# Recognizing a Helical Face of an IS200-like Transposase

A protein surface that mixes hydrocarbon with charge poses a double problem: a partner must cover the nonpolar patches without stranding the polar groups beside them. Such a site lay on a bacterial Transposase IS200-like domain-containing protein, where helices bearing alanines, branched side chains and glutamates adjoined a strand. All structures and binding effects described here were computed, not measured, and may be mistaken.

Target sequence: MPNDYIQLYVHLIWCTWDRLPLLTEDIESEVFAAIIAKCHELKTRVIALNGVADHIHLLVALPASLSVAKLVGQIKGASSHLIRKVLRPDKPFQWSGTYAAITVDPAAVERVAEYIRNQKRHHAAQCLRHEWEPLEALQTPLDFQSRRMDGCSDS

Starting 92-residue minibinder: MSEEEVKELLIELIDKAVKEDKDIVVISKEDAEEIRKLFPEKEEKEYKYDGNYSIIRRGSSILLKNKDGKTIAVLLSGDRLILPGYVSYRRR

Initially, binder V74, I82 and P84 gathered around target A33, and binder R58 formed a salt bridge with target E30. At each step a script made replacements in the parent, the best design up to that point.

## The flanks and centre of the helical face

Step 1 introduced I24L and S61L, and the variant was predicted to bind more tightly than the parent. Binder position 24, on strand 1, lay against target H40 with either side chain. On strand 4, serine had made no lasting contact, whereas leucine reached target E30, L82 and V86. Covering that largely nonpolar patch was the likelier source of the gain. Both replacements were kept.

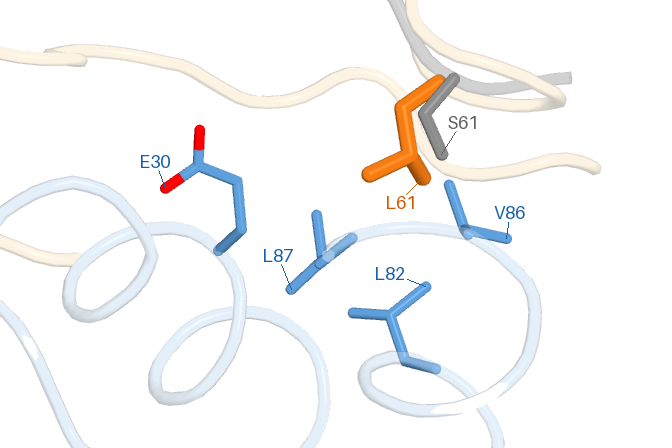
S61L beside target E30, L82, V86 and L87, with the old side chain gray, the new one orange and target residues blue. The close-ups each come from a single predicted structure, whose polar contacts are dashed; the description keeps to bonds found in a majority of the models.

Carrying L63H and P84V in step 2, the binder was predicted to be severely impaired. In the parent binder, L63 on strand 4 had rested on target E30, and P84 in helix 3 on target S29. The variant could not be placed with confidence. Histidine added polarity and valine released proline's backbone constraint, and either could have been responsible.

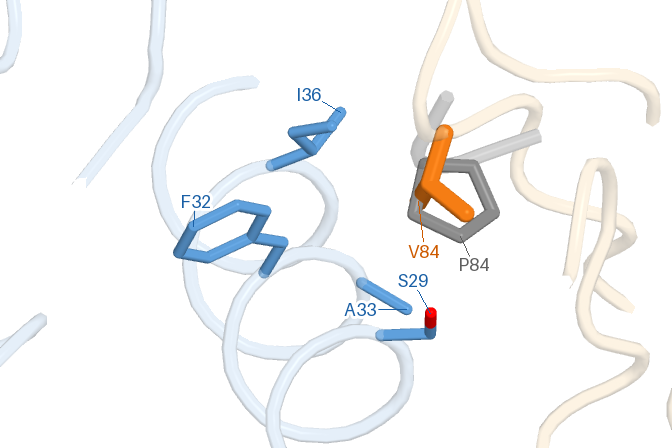
P84V with target S29, F32, A33 and I36.

For G59I and R91E in step 3, the model expected binding to fall steeply. Both binder positions were in loops, G59 grazing target V86 and R91 lying against target R117. Glutamate might have seemed a natural partner for that arginine, yet no reliable complex emerged. The loss of glycine's backbone freedom may have masked any benefit.

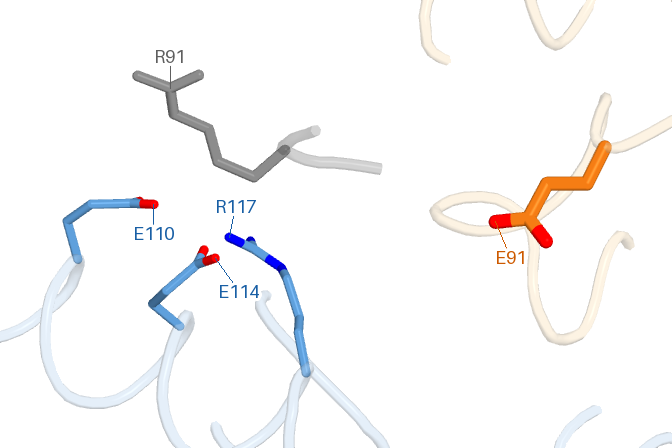
R91E, overlaid on the parent's pose, near target E110, E114 and R117.

The S60W, P84W variant of step 4 was expected to bind less tightly than the parent. Binder loop residue S60 had only brushed target V86, but its tryptophan met target A34 and A78. Tryptophan 84 lay on target I36 and V46 instead of S29. The binder shifted, perhaps to accommodate these large rings, and its L61 left the patch gained earlier.

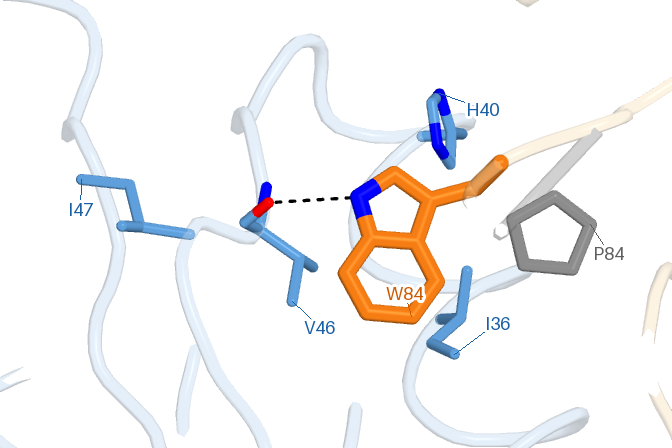
P84W with target I36, H40, V46 and I47, the parent overlaid on the variant's pose.

## The strand edge and the binder's outer positions

With L64F, I82V and S88T in step 5, the binder's predicted binding improved. Binder position 64, on strand 4, stayed clear of the target. On strand 6, the shorter V82 still touched target A33 and I36 but gave up A37, which binder L24 now reached. In helix 3, T88 retained serine's hydrogen bond to the backbone of target L49 and also leaned on target N50, plausibly through its added methyl group. All three replacements were kept, their separate shares unknown.

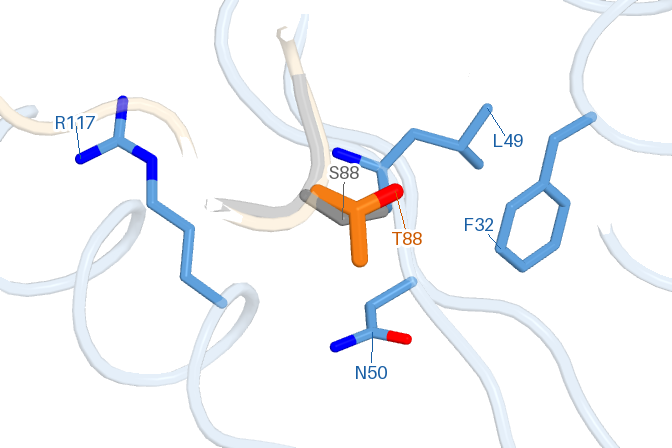
S88T with target F32, L49, N50 and R117.

For binder replacements E30K and E43D in step 6, the model expected binding to rise. Neither position, in helix 2 and a loop respectively, held a steady contact before or after. Elsewhere, binder R58 regained its salt bridge to the target's own E30, while binder T71 lost its hydrogen bonds to target S29 and E30. Any benefit was presumably indirect, perhaps from the added positive charge. This variant became the parent.

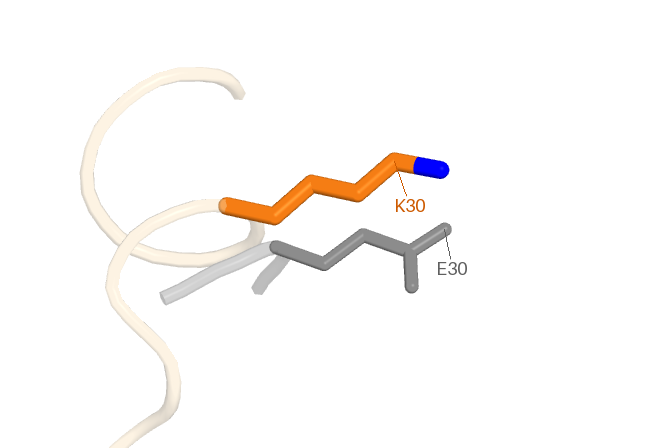
Binder E30K, with no target residue near enough to draw.

## Around the target's glutamate

The R58M, V74F variant of step 7 was predicted to bind far less tightly than the parent. From strand 3, binder R58 had paired with target E30, hydrogen-bonded to the backbone of D26 and rested on L87. Methionine, unable to supply those polar interactions, lay by target A78 and L82 in a different binding arrangement. Binder F74, on strand 5, spread beyond valine's contact with target A33 to S29 and E30, but broader coverage evidently did not compensate.

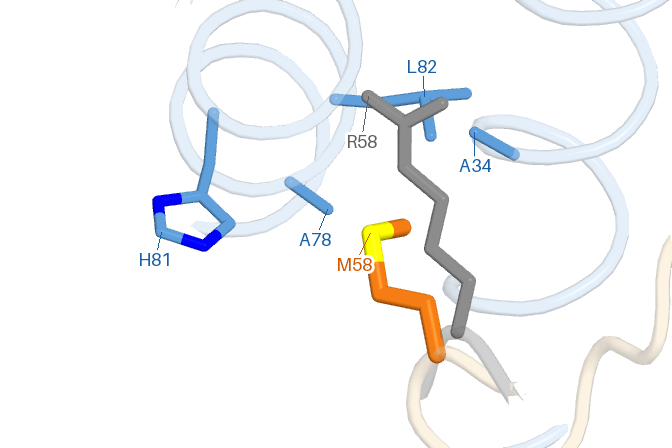
R58M with target A34, A78, H81 and L82, the parent overlaid on the variant's pose.

Carrying S60L and P84M in step 8, the binder was greatly weakened in the prediction. Its S60 had skimmed target V86 and its P84 had sat on target S29, but the variant found no dependable position. A long, flexible methionine may have been a poor substitute for the compact ring, although the loop leucine could also have interfered.

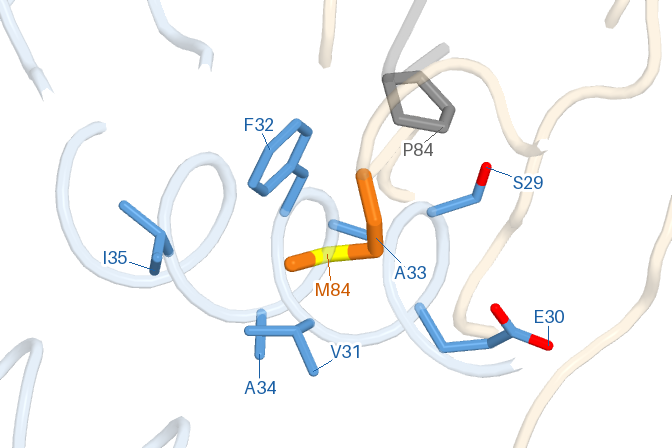
P84M, overlaid on the parent's pose, along target S29 to I35.

For L61M and L63I in step 9, the model expected binding to fall. On binder strand 4, M61 kept target E30 and L82 but exchanged V86 for L87, while I63 still touched target E30. Binder R58 lost its salt bridge and its hydrogen bond to target D26, and a new bond from binder T71 to target E30 apparently did not repay the loss. Even conservative changes of shape seemed able to unsettle a neighbouring ion pair.

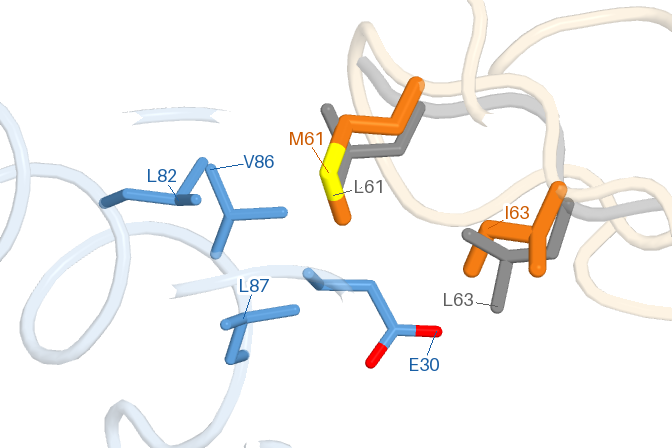
L61M and L63I with target E30, L82, V86 and L87.

## Along the helix between glutamate and histidine

The D23H, R58L variant of step 10 was expected to bind much more weakly than the parent. Binder loop residue D23 had touched target I36 and H40 and hydrogen-bonded to that histidine, while binder R58 had held target E30. No credible complex was obtained, possibly because polar anchors at both ends of this stretch had been changed together.

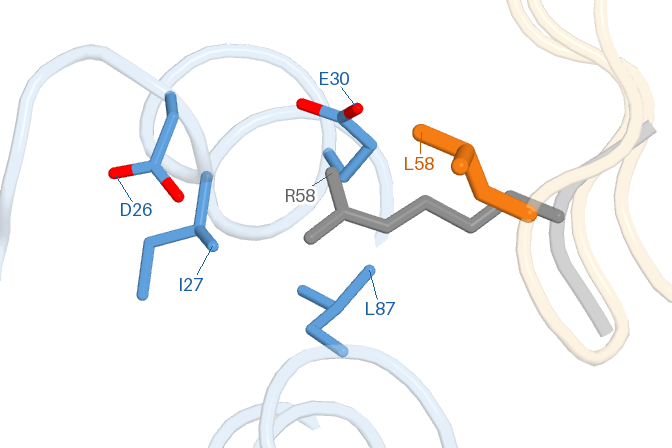
R58L, overlaid on the parent's pose, with target D26, I27, E30 and L87.

With D23T and P84A in step 11, predicted binding was sharply impaired. Binder T23 lost the bond to target H40 and scarcely reached I36, while binder A84 only skimmed target S29, F32, A33 and I36. Binder V87 also lost its contact with target V46 and its backbone bond to L49. Making position 84 small thus did not suffice, which suggested a role for proline's rigidity, though the aspartate's removal confounded the comparison.

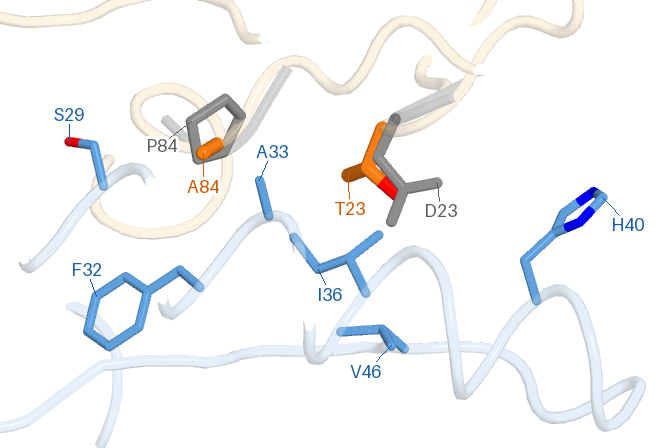
P84A and D23T with target S29, F32, A33, I36, H40 and V46.

For L24A, L61F and L63V in step 12, the model expected a large fall in binding. These binder leucines had covered target A37 and H40 from position 24, E30, L82 and V86 from 61, and E30 from 63. The variant had no trustworthy placement. Shortening two side chains while enlarging another may have spoiled the fit, even though all remained nonpolar.

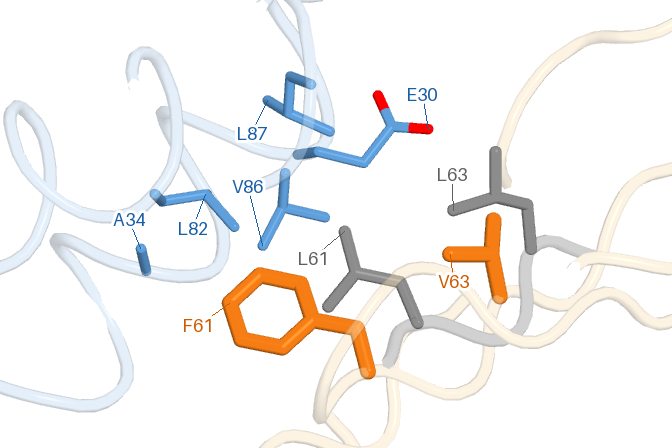
L61F and L63V with target E30, A34, L82, V86 and L87.

The D23L, L83M, V87K variant of step 13 was predicted to bind far less well than the parent. In helix 3, binder V87 had rested on target I36 and V46 and shared a backbone hydrogen bond with L49. The binder now sat differently, with neither K87 nor L23 in steady contact, although loop residue M83 pressed on target I36, which leucine had merely grazed. A charged lysine probably suited valine's hydrocarbon surroundings poorly, and L23 could not reproduce aspartate's bond to target H40.

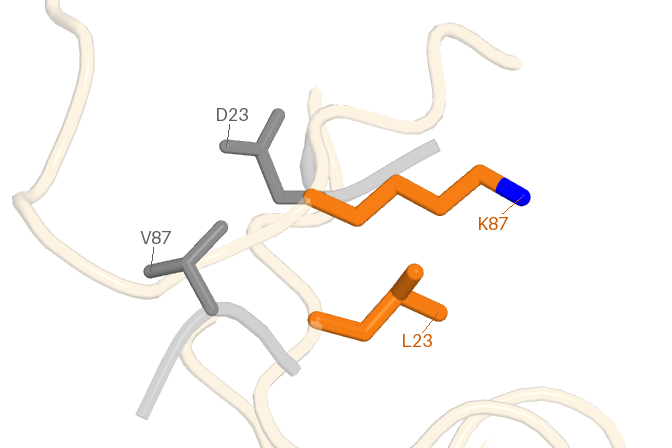
V87K and D23L, the parent overlaid on the variant's pose, with no target residue near enough to draw.

## Over the target's alanines

Carrying D23L and V74Q in step 14, the binder was predicted to be badly impaired, and its position on the target was unresolved. Besides again removing the partner of target H40, this step put a polar amide where binder V74 had covered target A33. An alanine methyl offers no hydrogen bond in return for burying such a group, which may have added to the cost.

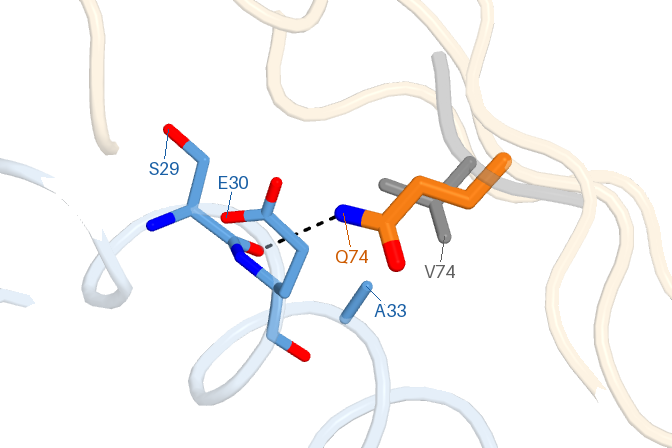
V74Q with target S29, E30 and A33.

For V82L and R90L in step 15, the model expected binding to drop greatly. Binder V82 had fitted against target A33 and I36, and loop residue R90 had made a backbone hydrogen bond to target R117. No convincing complex remained to inspect. Leucine's longer reach and different branching may have crowded the target helix, but the change at 90 could not be excluded.

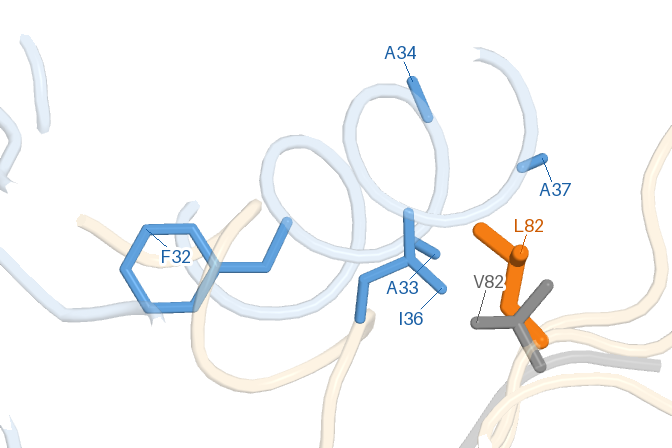
V82L, overlaid on the parent's pose, with target F32, A33, A34, I36 and A37.

The L63H, L76I variant of step 16 was expected to bind much less tightly than the parent. Binder H63 added a hydrogen bond to leucine's contact with target E30, as did binder T71, and loop position 76 moved from target A33 to A34. Meanwhile binder R58 lost its bonds to target E30 and D26, and binder R90 its bond to target R117. Neutral donors appeared to be a poor exchange for the salt bridge.

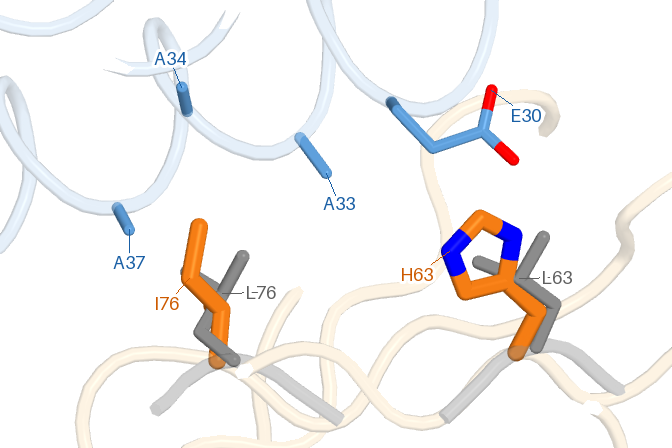
L76I and L63H with target E30, A33, A34 and A37.

With R36K and V82I in step 17, the binder's predicted binding was heavily reduced. Binder position 36, in helix 2, had no steady contact in either form. The restored I82 added target A37 to A33 and I36, but binder L24 lost target A37 and binder L76 lost A33. These modest changes hardly explained so large a fall, especially as earlier parents had carried isoleucine here.

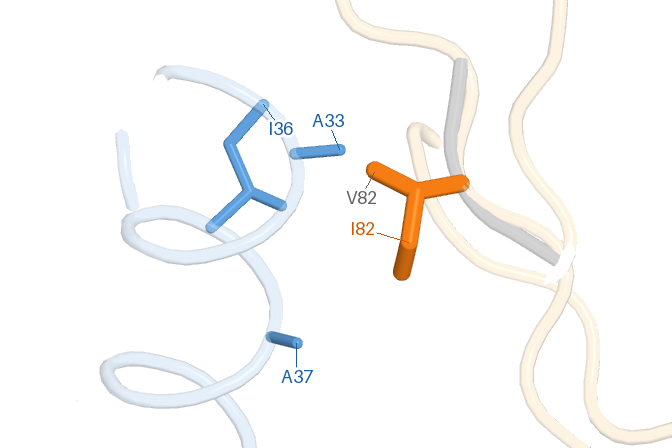
V82I with target A33, I36 and A37.

For Y49F and D79N in step 18, the model expected binding to rise. The replacements removed a hydroxyl from binder strand 2 and a negative charge from a loop, and neither position steadily touched the target before or after. Binder L76 lost its contact with target A33, so the contacts left the gain unexplained. Both replacements were kept.

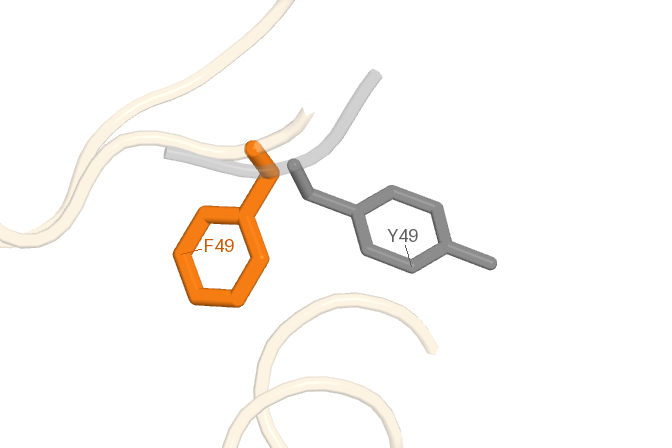
Binder Y49F, with no target residue near enough to draw.

## The interface as a whole

The best design came from step 18 and carried I24L, E30K, E43D, Y49F, S61L, L64F, D79N, I82V and S88T. Its interface was confidently modelled, and it was predicted to bind far better than the starting design.

Final sequence: MSEEEVKELLIELIDKAVKEDKDLVVISKKDAEEIRKLFPEKDEKEYKFDGNYSIIRRGSLILFKNKDGKTIAVLLSGNRLVLPGYVTYRRR

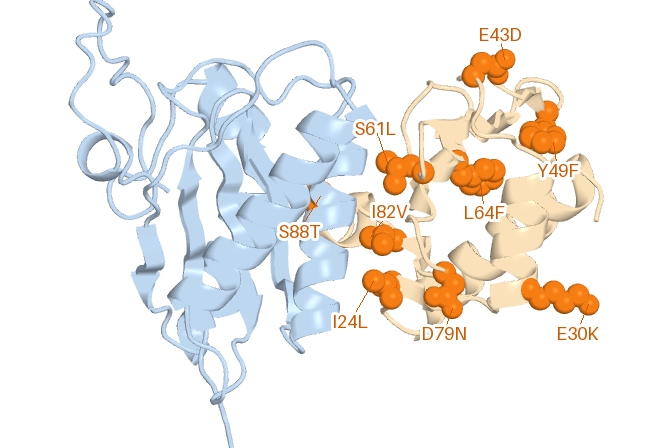
The final complex, with the target pale blue, the binder pale orange and side chains differing from the start as orange spheres.

The predictions favored modest nonpolar side chains over the target helix: binder V74 and V82 on target A33, P84 by target S29, and L24 on target A37 and H40. They favored leucines at binder 61 and 63 beside target E30, with L61 extending to target L82 and V86. At the strand edge, binder V87 covered target I36 and V46, and both it and T88 bonded to the backbone of target L49. Polar anchors flanked the centre, binder R58 pairing with target E30 and binder D23 with target H40.

Because replacements came in groups, the cautions applied to combinations. The predictions disfavored those that removed either anchor, replaced the proline, reshaped the strand 4 leucines, or put bulky or polar groups at binder 74 or a charge at 87. What they favored was close nonpolar fit with the flanking polar partners left in place.